# Interface chemistry of a minibinder against a Bacillales minor capsid protein

A binder for this site on the minor capsid protein from Bacillales must match several kinds of chemistry at once. The target's N-terminal loop presents backbone groups among aliphatic and proline side chains, while nearby strands and loops mix aromatic rings with positive charges. The problem is to cover the nonpolar surface without leaving polar groups stripped of water and unpaired.

Target sequence: MVRPIPKQLLIHSVQYREYEQNERWGERWLDIVPVINVLVKPSTSLTVTATGEQVNSQSILFLDAKYSKPFVEMKEKSEVIFNGRTMKVNKVSPFYTFDGDLPHHYEVELI

Starting binder, 82 residues: DEDEDDDAEIDEEDIDAYLKIYMYYMKAYYKLGKIKRRMRRTGGGTTEDEREVEILERLIRALERKLDRLLRRMKRRRRRRA

Folding the sequences together gives this model.
Amino acid sequence: MVRPIPKQLLIHSVQYREYEQNERWGERWLDIVPVINVLVKPSTSLTVTATGEQVNSQSILFLDAKYSKPFVEMKEKSEVIFNGRTMKVNKVSPFYTFDGDLPHHYEVELI
Amino acid sequence: DEDEDDDAEIDEEDIDAYLKIYMYYMKAYYKLGKIKRRMRRTGGGTTEDEREVEILERLIRALERKLDRLLRRMKRRRRRRA
């Protein structure tokens, strides 16, 4: 069985506002959900936003299926608030074990 | 407020080293599962399949030991600074 990301590394908490596109209202961001036992790792990678704009990635956020609470599949354009900084979810990369139907962990690119 | 999140105790270089080995460990496990599925679909393993599984299982155990060593190192460095 593949080991989870050690809880020892999952030392951060973030606040998450899920992006929603609704036919009636257009765009909105849902209420804050605290997500605990995550890792926010600084990044300087160049990336491209959904609108084609080139920006530097600010961080990669790690969520682990065993330890992160809630274990949420974050959505692009959602907001992640960490240490008073608001970042936007640009890319969500799920990682599966071979025999698992659910992701083992996520790597979330924040801009 | 002052006592809760002392992230300065965990070195970013230690996290990077761990995650690098961890990703290799994930890949080895994925490959192992792929070979085992192939063996089941073809009615069991050939000698070559069995050898490849043995090699991967040994590699995975070695990577697990390295991950354990890295975690122990992080704990020791944290205690020295505390």
């Amino acid at each position: 069985m593949v080991r989870p990301i050690p809880k020892q590394l999952l030392i951060h908490s973030v606040q998450y506002r899920e992006y929603e596109q609704n036919e009636r209202w257009g765009e909105r961001w849902l209420d804050i959900v605290p997500v605990i036992n995550v890792l926010v790792k600084p990044s300087t990678s160049l990336t491209v936003t959904a609108t084609g704009e080139q920006v530097n990635s600010q961080s990669i956020l790690f969520l682990d299926a065993k330890y992160s609470k809630p274990f949420v599949e974050m959505k692009e354009k959602s907001e992640v608030i960490f240490n008073g900084r608001t970042m936007k979810v640009n890319k969500v990369s799920p990682f599966y074990t071979f025999d698992g139907d659910l992701p083992h962990h996520y790597e979330v690119e924040l801009i | 407020d002052e006592d809760e999140d002392d992230d300065a105790e965990i070195d970013e270089e230690d996290i990077d080293a761990y995650l690098k080995i961890y990703m290799y460990y994930m890949k080895a496990y994925y490959k192992l599962g792929k070979i085992k599925r192939r063996m089941r679909r073809t009615g069991g393993g050939t000698t070559e399949d069995e050898r490849e599984v043995e090699i991967l299982e040994r590699l995975i155990r070695a990577l697990e030991r390295k991950l354990d060593r890295l975690l122990r190192r992080m704990k020791r460095r944290r205690r020295r600074r505390a």

Binder helix 2 runs across the site, from target L39 and K41, past the N-terminal loop, to target F98. Binder helix 3 lies beside it against target R3, P6, Q8 and L9. Each mutant is made from the running best, initially this starting design, and compared with it. All structures and outcomes here are computational predictions, not laboratory measurements.

## Y18F/L71W

Y18F/L71W is predicted to diminish binding. Binder F18 keeps the tyrosine's contacts with target P6 and L9, while W71 on helix 3 spreads from target P6 onto Q8 and L9. Binder M74 loses target L9, however, and binder I15 loses target L39, suggesting that the bulky indole unsettles existing packing.

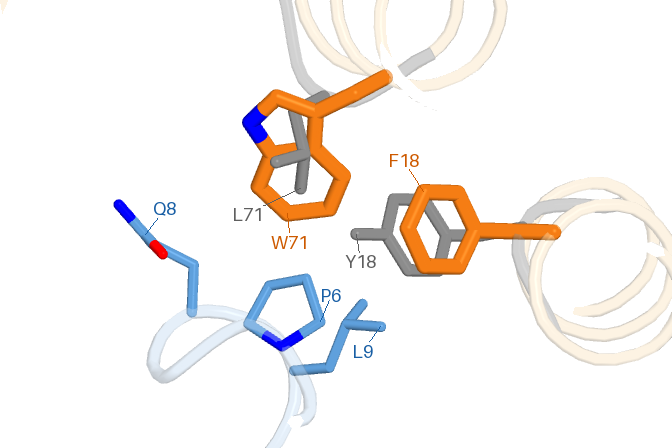
Binder edits L71W and Y18F, with old side chains in gray, new ones in orange, and target P6, Q8 and L9 in blue. Throughout, dashed lines are the polar contacts of just the one model drawn; the discussion ignores those that don't recur across predictions.

## M26Q/Y29L

The predicted effect of M26Q/Y29L is negative. On helix 2, Q26 hydrogen-bonds to target H104 and H105, where methionine packs against both and against target V2. Binder L29 retains V2 but loses target M1 entirely. The new hydrogen bonds apparently do not repay the reduced coverage of the N-terminus.

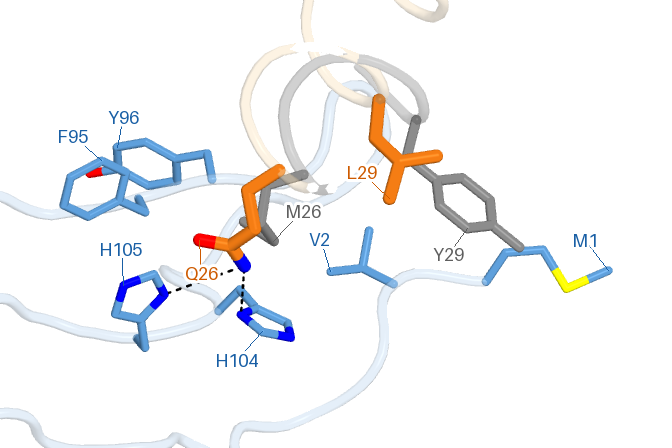
M26Q and Y29L with target M1, V2, H104 and H105.

## E64L/L71N

E64L/L71N is expected to hurt considerably. On helix 3, L64 still lies against target R3 but no longer complements its charge, and N71 trades nonpolar contact with target P6 for a hydrogen bond to Q8. Either loss could be responsible.

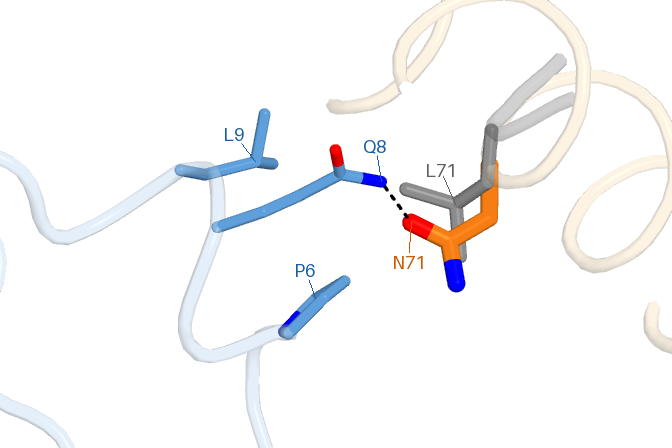
L71N beside target P6, Q8 and L9.

## Y30V/R37L/E64W

Y30V/R37L/E64W is predicted to be strongly deleterious, and no reliable bound arrangement emerges. In the running best, binder Y30 and R37 both meet target F98, and binder E64 meets target R3. Shorter side chains may uncover F98, or tryptophan may crowd R3.

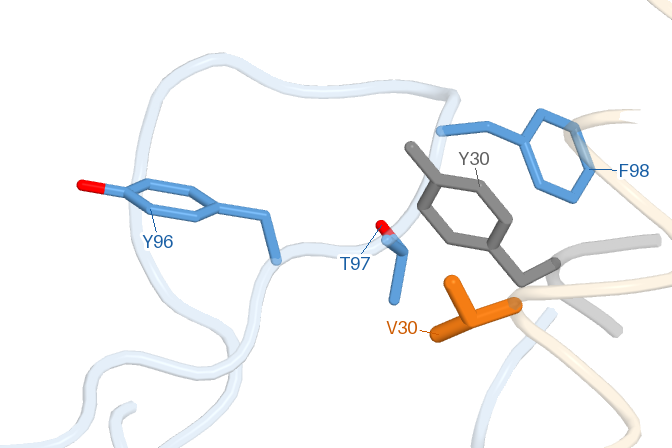
Y30V with target Y96, T97 and F98.

## M26P/G33T/R37F

M26P/G33T/R37F has a large negative predicted effect, leaving the binder's placement uncertain. Proline lacks an amide hydrogen and probably distorts helix 2 where M26 meets target V2, H104 and H105. The other edits, both near target F98, cannot be judged separately.

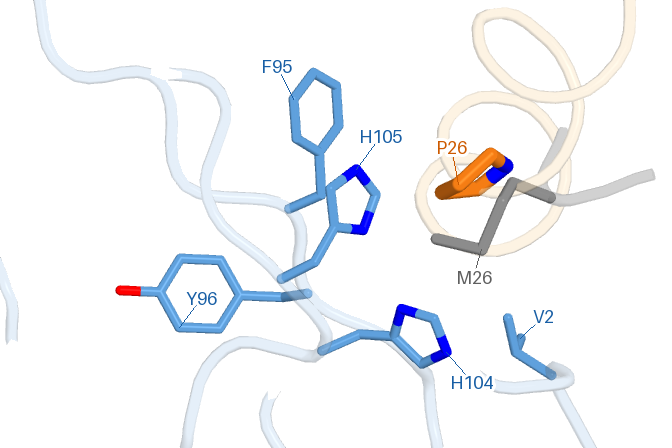
M26P among target V2, F95, H104 and H105.

## Y22T/G33W

Y22T/G33W is expected to hurt. Binder Y22, in helix 2, rests against target P4 and I5 and hydrogen-bonds to H104 and the backbone of R3 and I5. Threonine makes no lasting contact, presumably because it is too short. Binder W33 reaches target F98, which glycine only grazes, but this does not rescue the mutant.

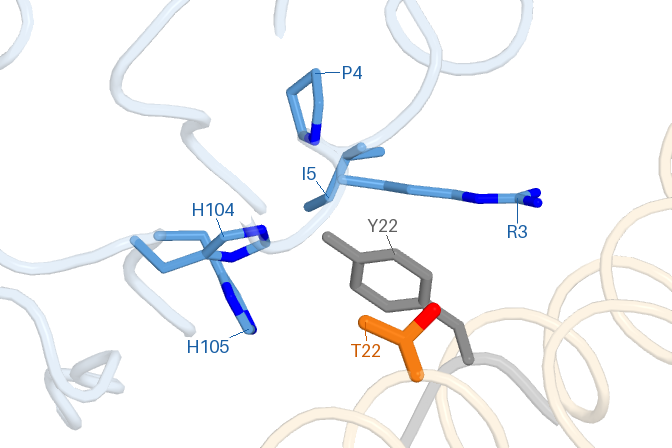
Y22T facing target R3, P4, I5 and H104.

## D16S/Y22S

D16S/Y22S is predicted to be deleterious. Like threonine, serine at binder position 22 fails to engage the target. Earlier in helix 2, S16 gives up the salt bridge to target K41, although binder E12 takes it over. That compensation suggests the missing ring is the greater loss.

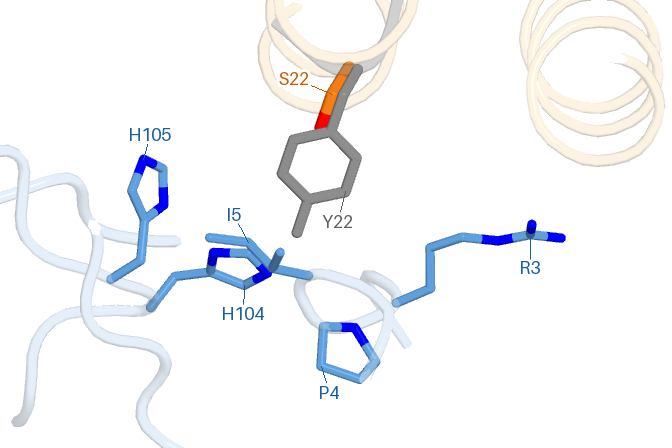
Y22S near target R3, P4, I5 and H104.

## L19P/G33S

L19P/G33S is predicted to diminish binding sharply, and the complex cannot be modelled with confidence. Binder L19 normally sits against target K41 and F62. Proline likely both removes this packing and kinks helix 2, obscuring any effect of the serine near target F98.

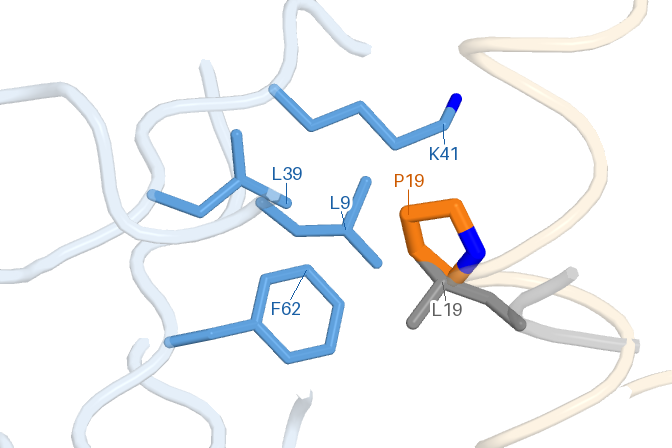
L19P with target L9, L39, K41 and F62.

## M26R/Y30W

M26R/Y30W is predicted to boost binding and becomes the running best. Binder R26 exchanges methionine's contacts for packing against target F95, a hydrogen bond to H105 and a salt bridge with E107. Binder W30 meets target Y96, where tyrosine meets T97 and F98. Arginine's long stem and charged tip plausibly suit this mixed patch, although the gain belongs to the pair.

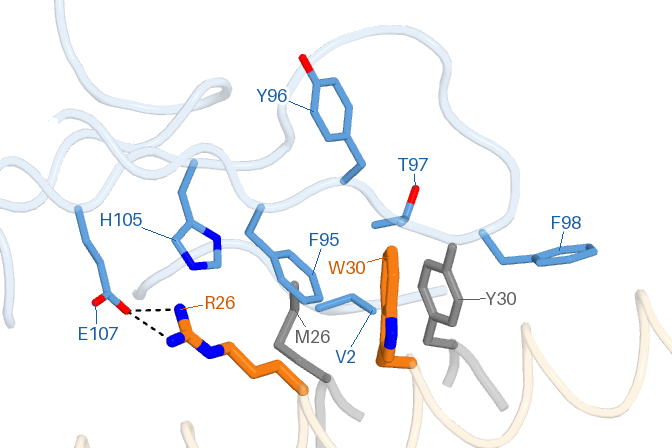
M26R and Y30W with target F95, Y96, F98, H105 and E107.

## D16N/Y22V

The predicted effect of D16N/Y22V is strongly negative, with no dependable binding geometry. Asparagine removes the charge that pairs binder D16 with target K41. Valine, short and poorly suited to helices, probably cannot replace the binder Y22 ring against target P4, I5 and H105.

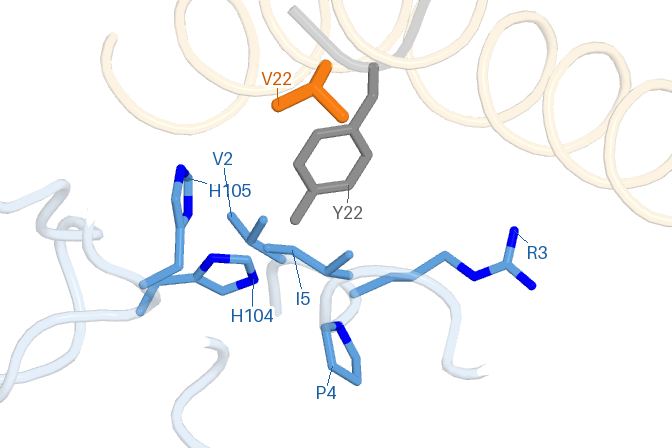
Y22V beside target R3, P4, I5 and H105.

## R40A/D68N

R40A/D68N is predicted to be neutral and is not carried forward. Position 40 of helix 2 makes no persistent contact with either side chain. On helix 3, N68 replaces the salt bridge to target R3 with a hydrogen bond, and binder L67 takes over from E64 in packing against that arginine. An uncharged polar partner seems adequate here.

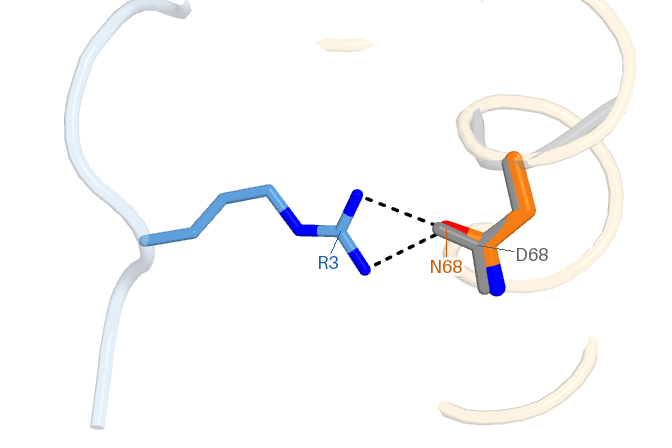
D68N next to target R3.

## L19F/Y25L/Y29R

L19F/Y25L/Y29R is expected to hurt severely, and the binder finds no well-defined position. In the running best, binder Y25 and Y29 cover target M1, V2 and R3 and hydrogen-bond to that loop's backbone. Removing both rings may release the loop. What binder F19 does near target F62 cannot be read from this mutant.

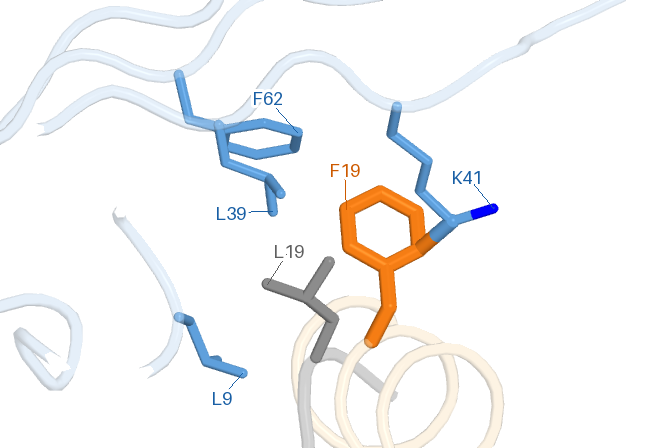
L19F among target L9, L39, K41 and F62.

## I10F/Y18F/Y22F

I10F/Y18F/Y22F is predicted to be beneficial, and all three edits enter the running best. In the binder's loop, F10 contacts target Q8 and L9, where isoleucine contacts I11. Binder F18 keeps target P6 and L9. Binder F22 loses the hydrogen bond to the target R3 backbone yet packs against P4, I5 and H104, which suggests that the ring matters more than the hydroxyl. Y18F also appears in the unfavorable Y18F/L71W, so its own contribution is unresolved.

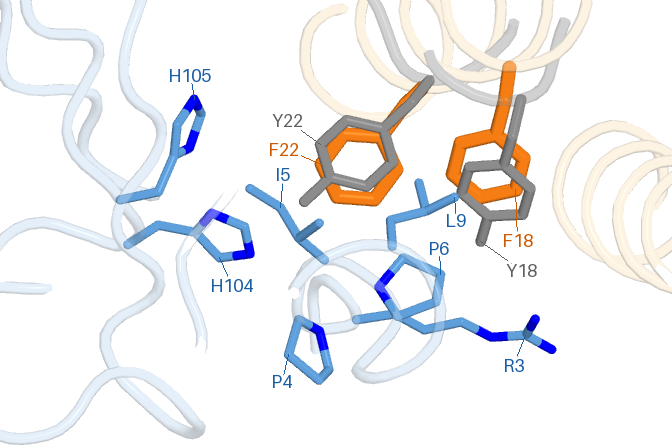
Y22F and Y18F with target P4, I5, P6, L9 and H104.

## E12R/Y25F/K75M

E12R/Y25F/K75M is predicted to diminish binding greatly. Binder R12 still touches target P42, and binder M75 still touches target Q8. Binder F25 keeps its packing but cannot hydrogen-bond to the target R3 backbone, and binder W30 and K34 both lose target F98. The missing hydroxyl is a plausible cause, as is the new positive charge near target K41.

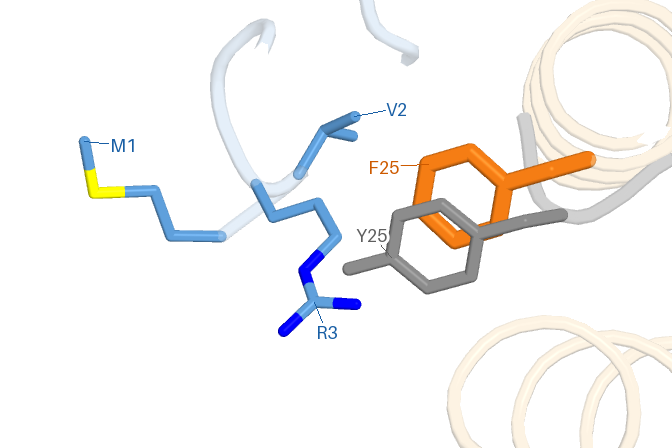
Y25F alongside target M1, V2 and R3.

## F18K/L19V

A large negative effect is predicted for F18K/L19V. Binder K18 loses target P6, and binder V19 loses target F62. The whole binder shifts, and its F10 leaves target Q8 and L9. A charge and a shorter side chain both seem ill matched to this nonpolar region.

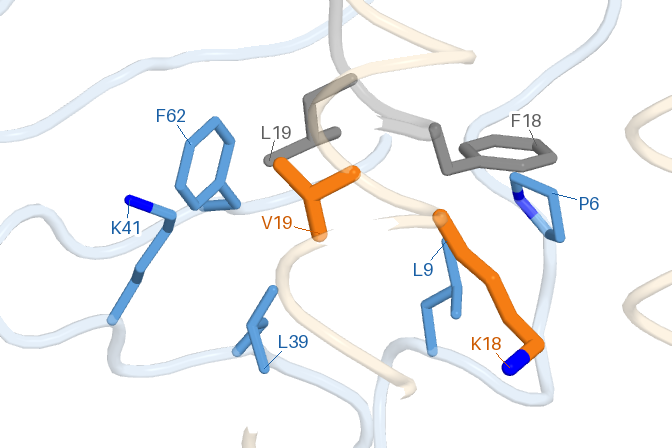
L19V and F18K with target P6, L9, K41 and F62.

## I15L/L19F

I15L/L19F is expected to help and becomes the running best. Binder F19 gives up target K41 but keeps F62 and adds I5, L9 and L39. One helical turn away, L15 retains target K41 and relinquishes L39. The larger ring appears to fill a hydrophobic hollow, perhaps with L15 making room. This suggests that L19F/Y25L/Y29R suffers mainly from its lost tyrosines, although the backgrounds differ.

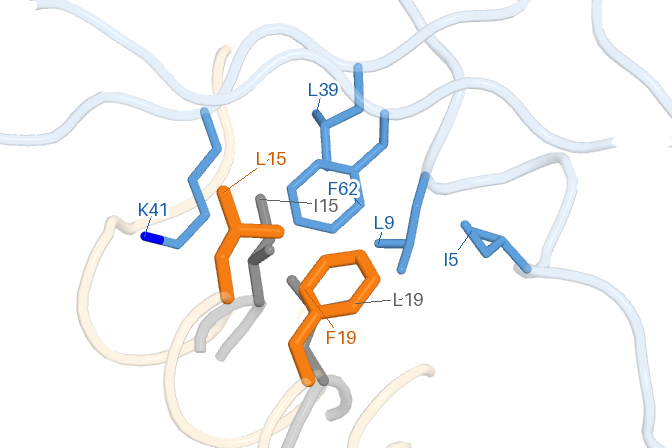
L19F and I15L with target I5, L9, L39, K41 and F62.

## E12D/Y29F

E12D/Y29F leaves predicted binding essentially unchanged and is not retained. The shorter binder D12 only brushes target K41 and P42, whereas glutamate rests on P42. Binder F29 loses the hydrogen bond to the target M1 backbone but still covers M1 and V2, so this hydroxyl appears dispensable.

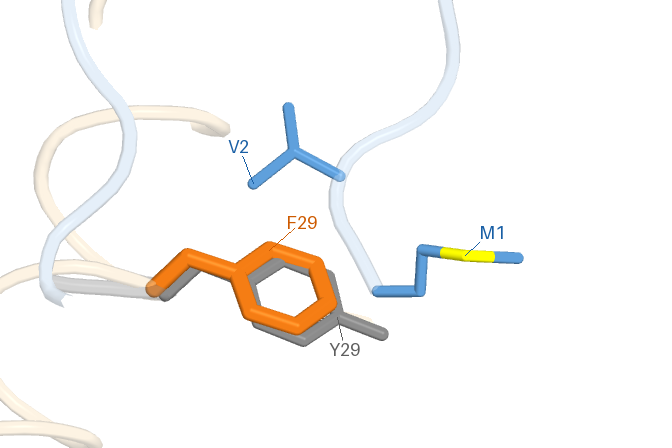
Y29F beside target M1 and V2.

## I10F/I15L/Y18F/L19F/Y22F/M26R/Y30W

The best design overall combines these retained edits. It is predicted to be far better than the starting binder, and its interface is modelled with confidence.

Final sequence: DEDEDDDAEFDEEDLDAFFKIFMYYRKAYWKLGKIKRRMRRTGGGTTEDEREVEILERLIRALERKLDRLLRRMKRRRRRRA

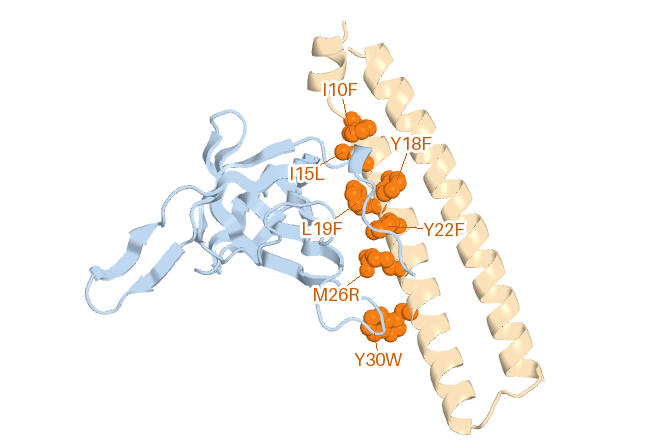
The final complex, with the target in pale blue, the binder in pale orange and side chains that differ from the start as orange spheres.

The predictions favor an unbroken helix 2 with a largely aromatic face. Binder position 19 suits a phenylalanine, accompanied by L15, that reaches target I5, L9, L39 and F62. Binder positions 18 and 22 suit rings against target P6 and L9 and against I5 and H104, respectively, and binder F10 extends this nonpolar cover. Along the target's N-terminus, the favored binder residues are tyrosine at 25, with its backbone hydrogen bond, and either tyrosine or phenylalanine at 29. Binder R26 and W30 are favored together, ending against target F95 and H105 and against T97 and F98. The salt bridge to target E107 is absent from the final model.

At the margins, the predictions favor an acidic partner for target K41, as binder D16 provides, acidic or polar partners for target R3, and leucine at binder position 71 against target P6. Because every mutant combines edits, these preferences remain inferences. They argue against proline in helix 2, small side chains at binder positions 19 and 22, lysine at 18, and giving up nonpolar packing merely to gain a hydrogen bond.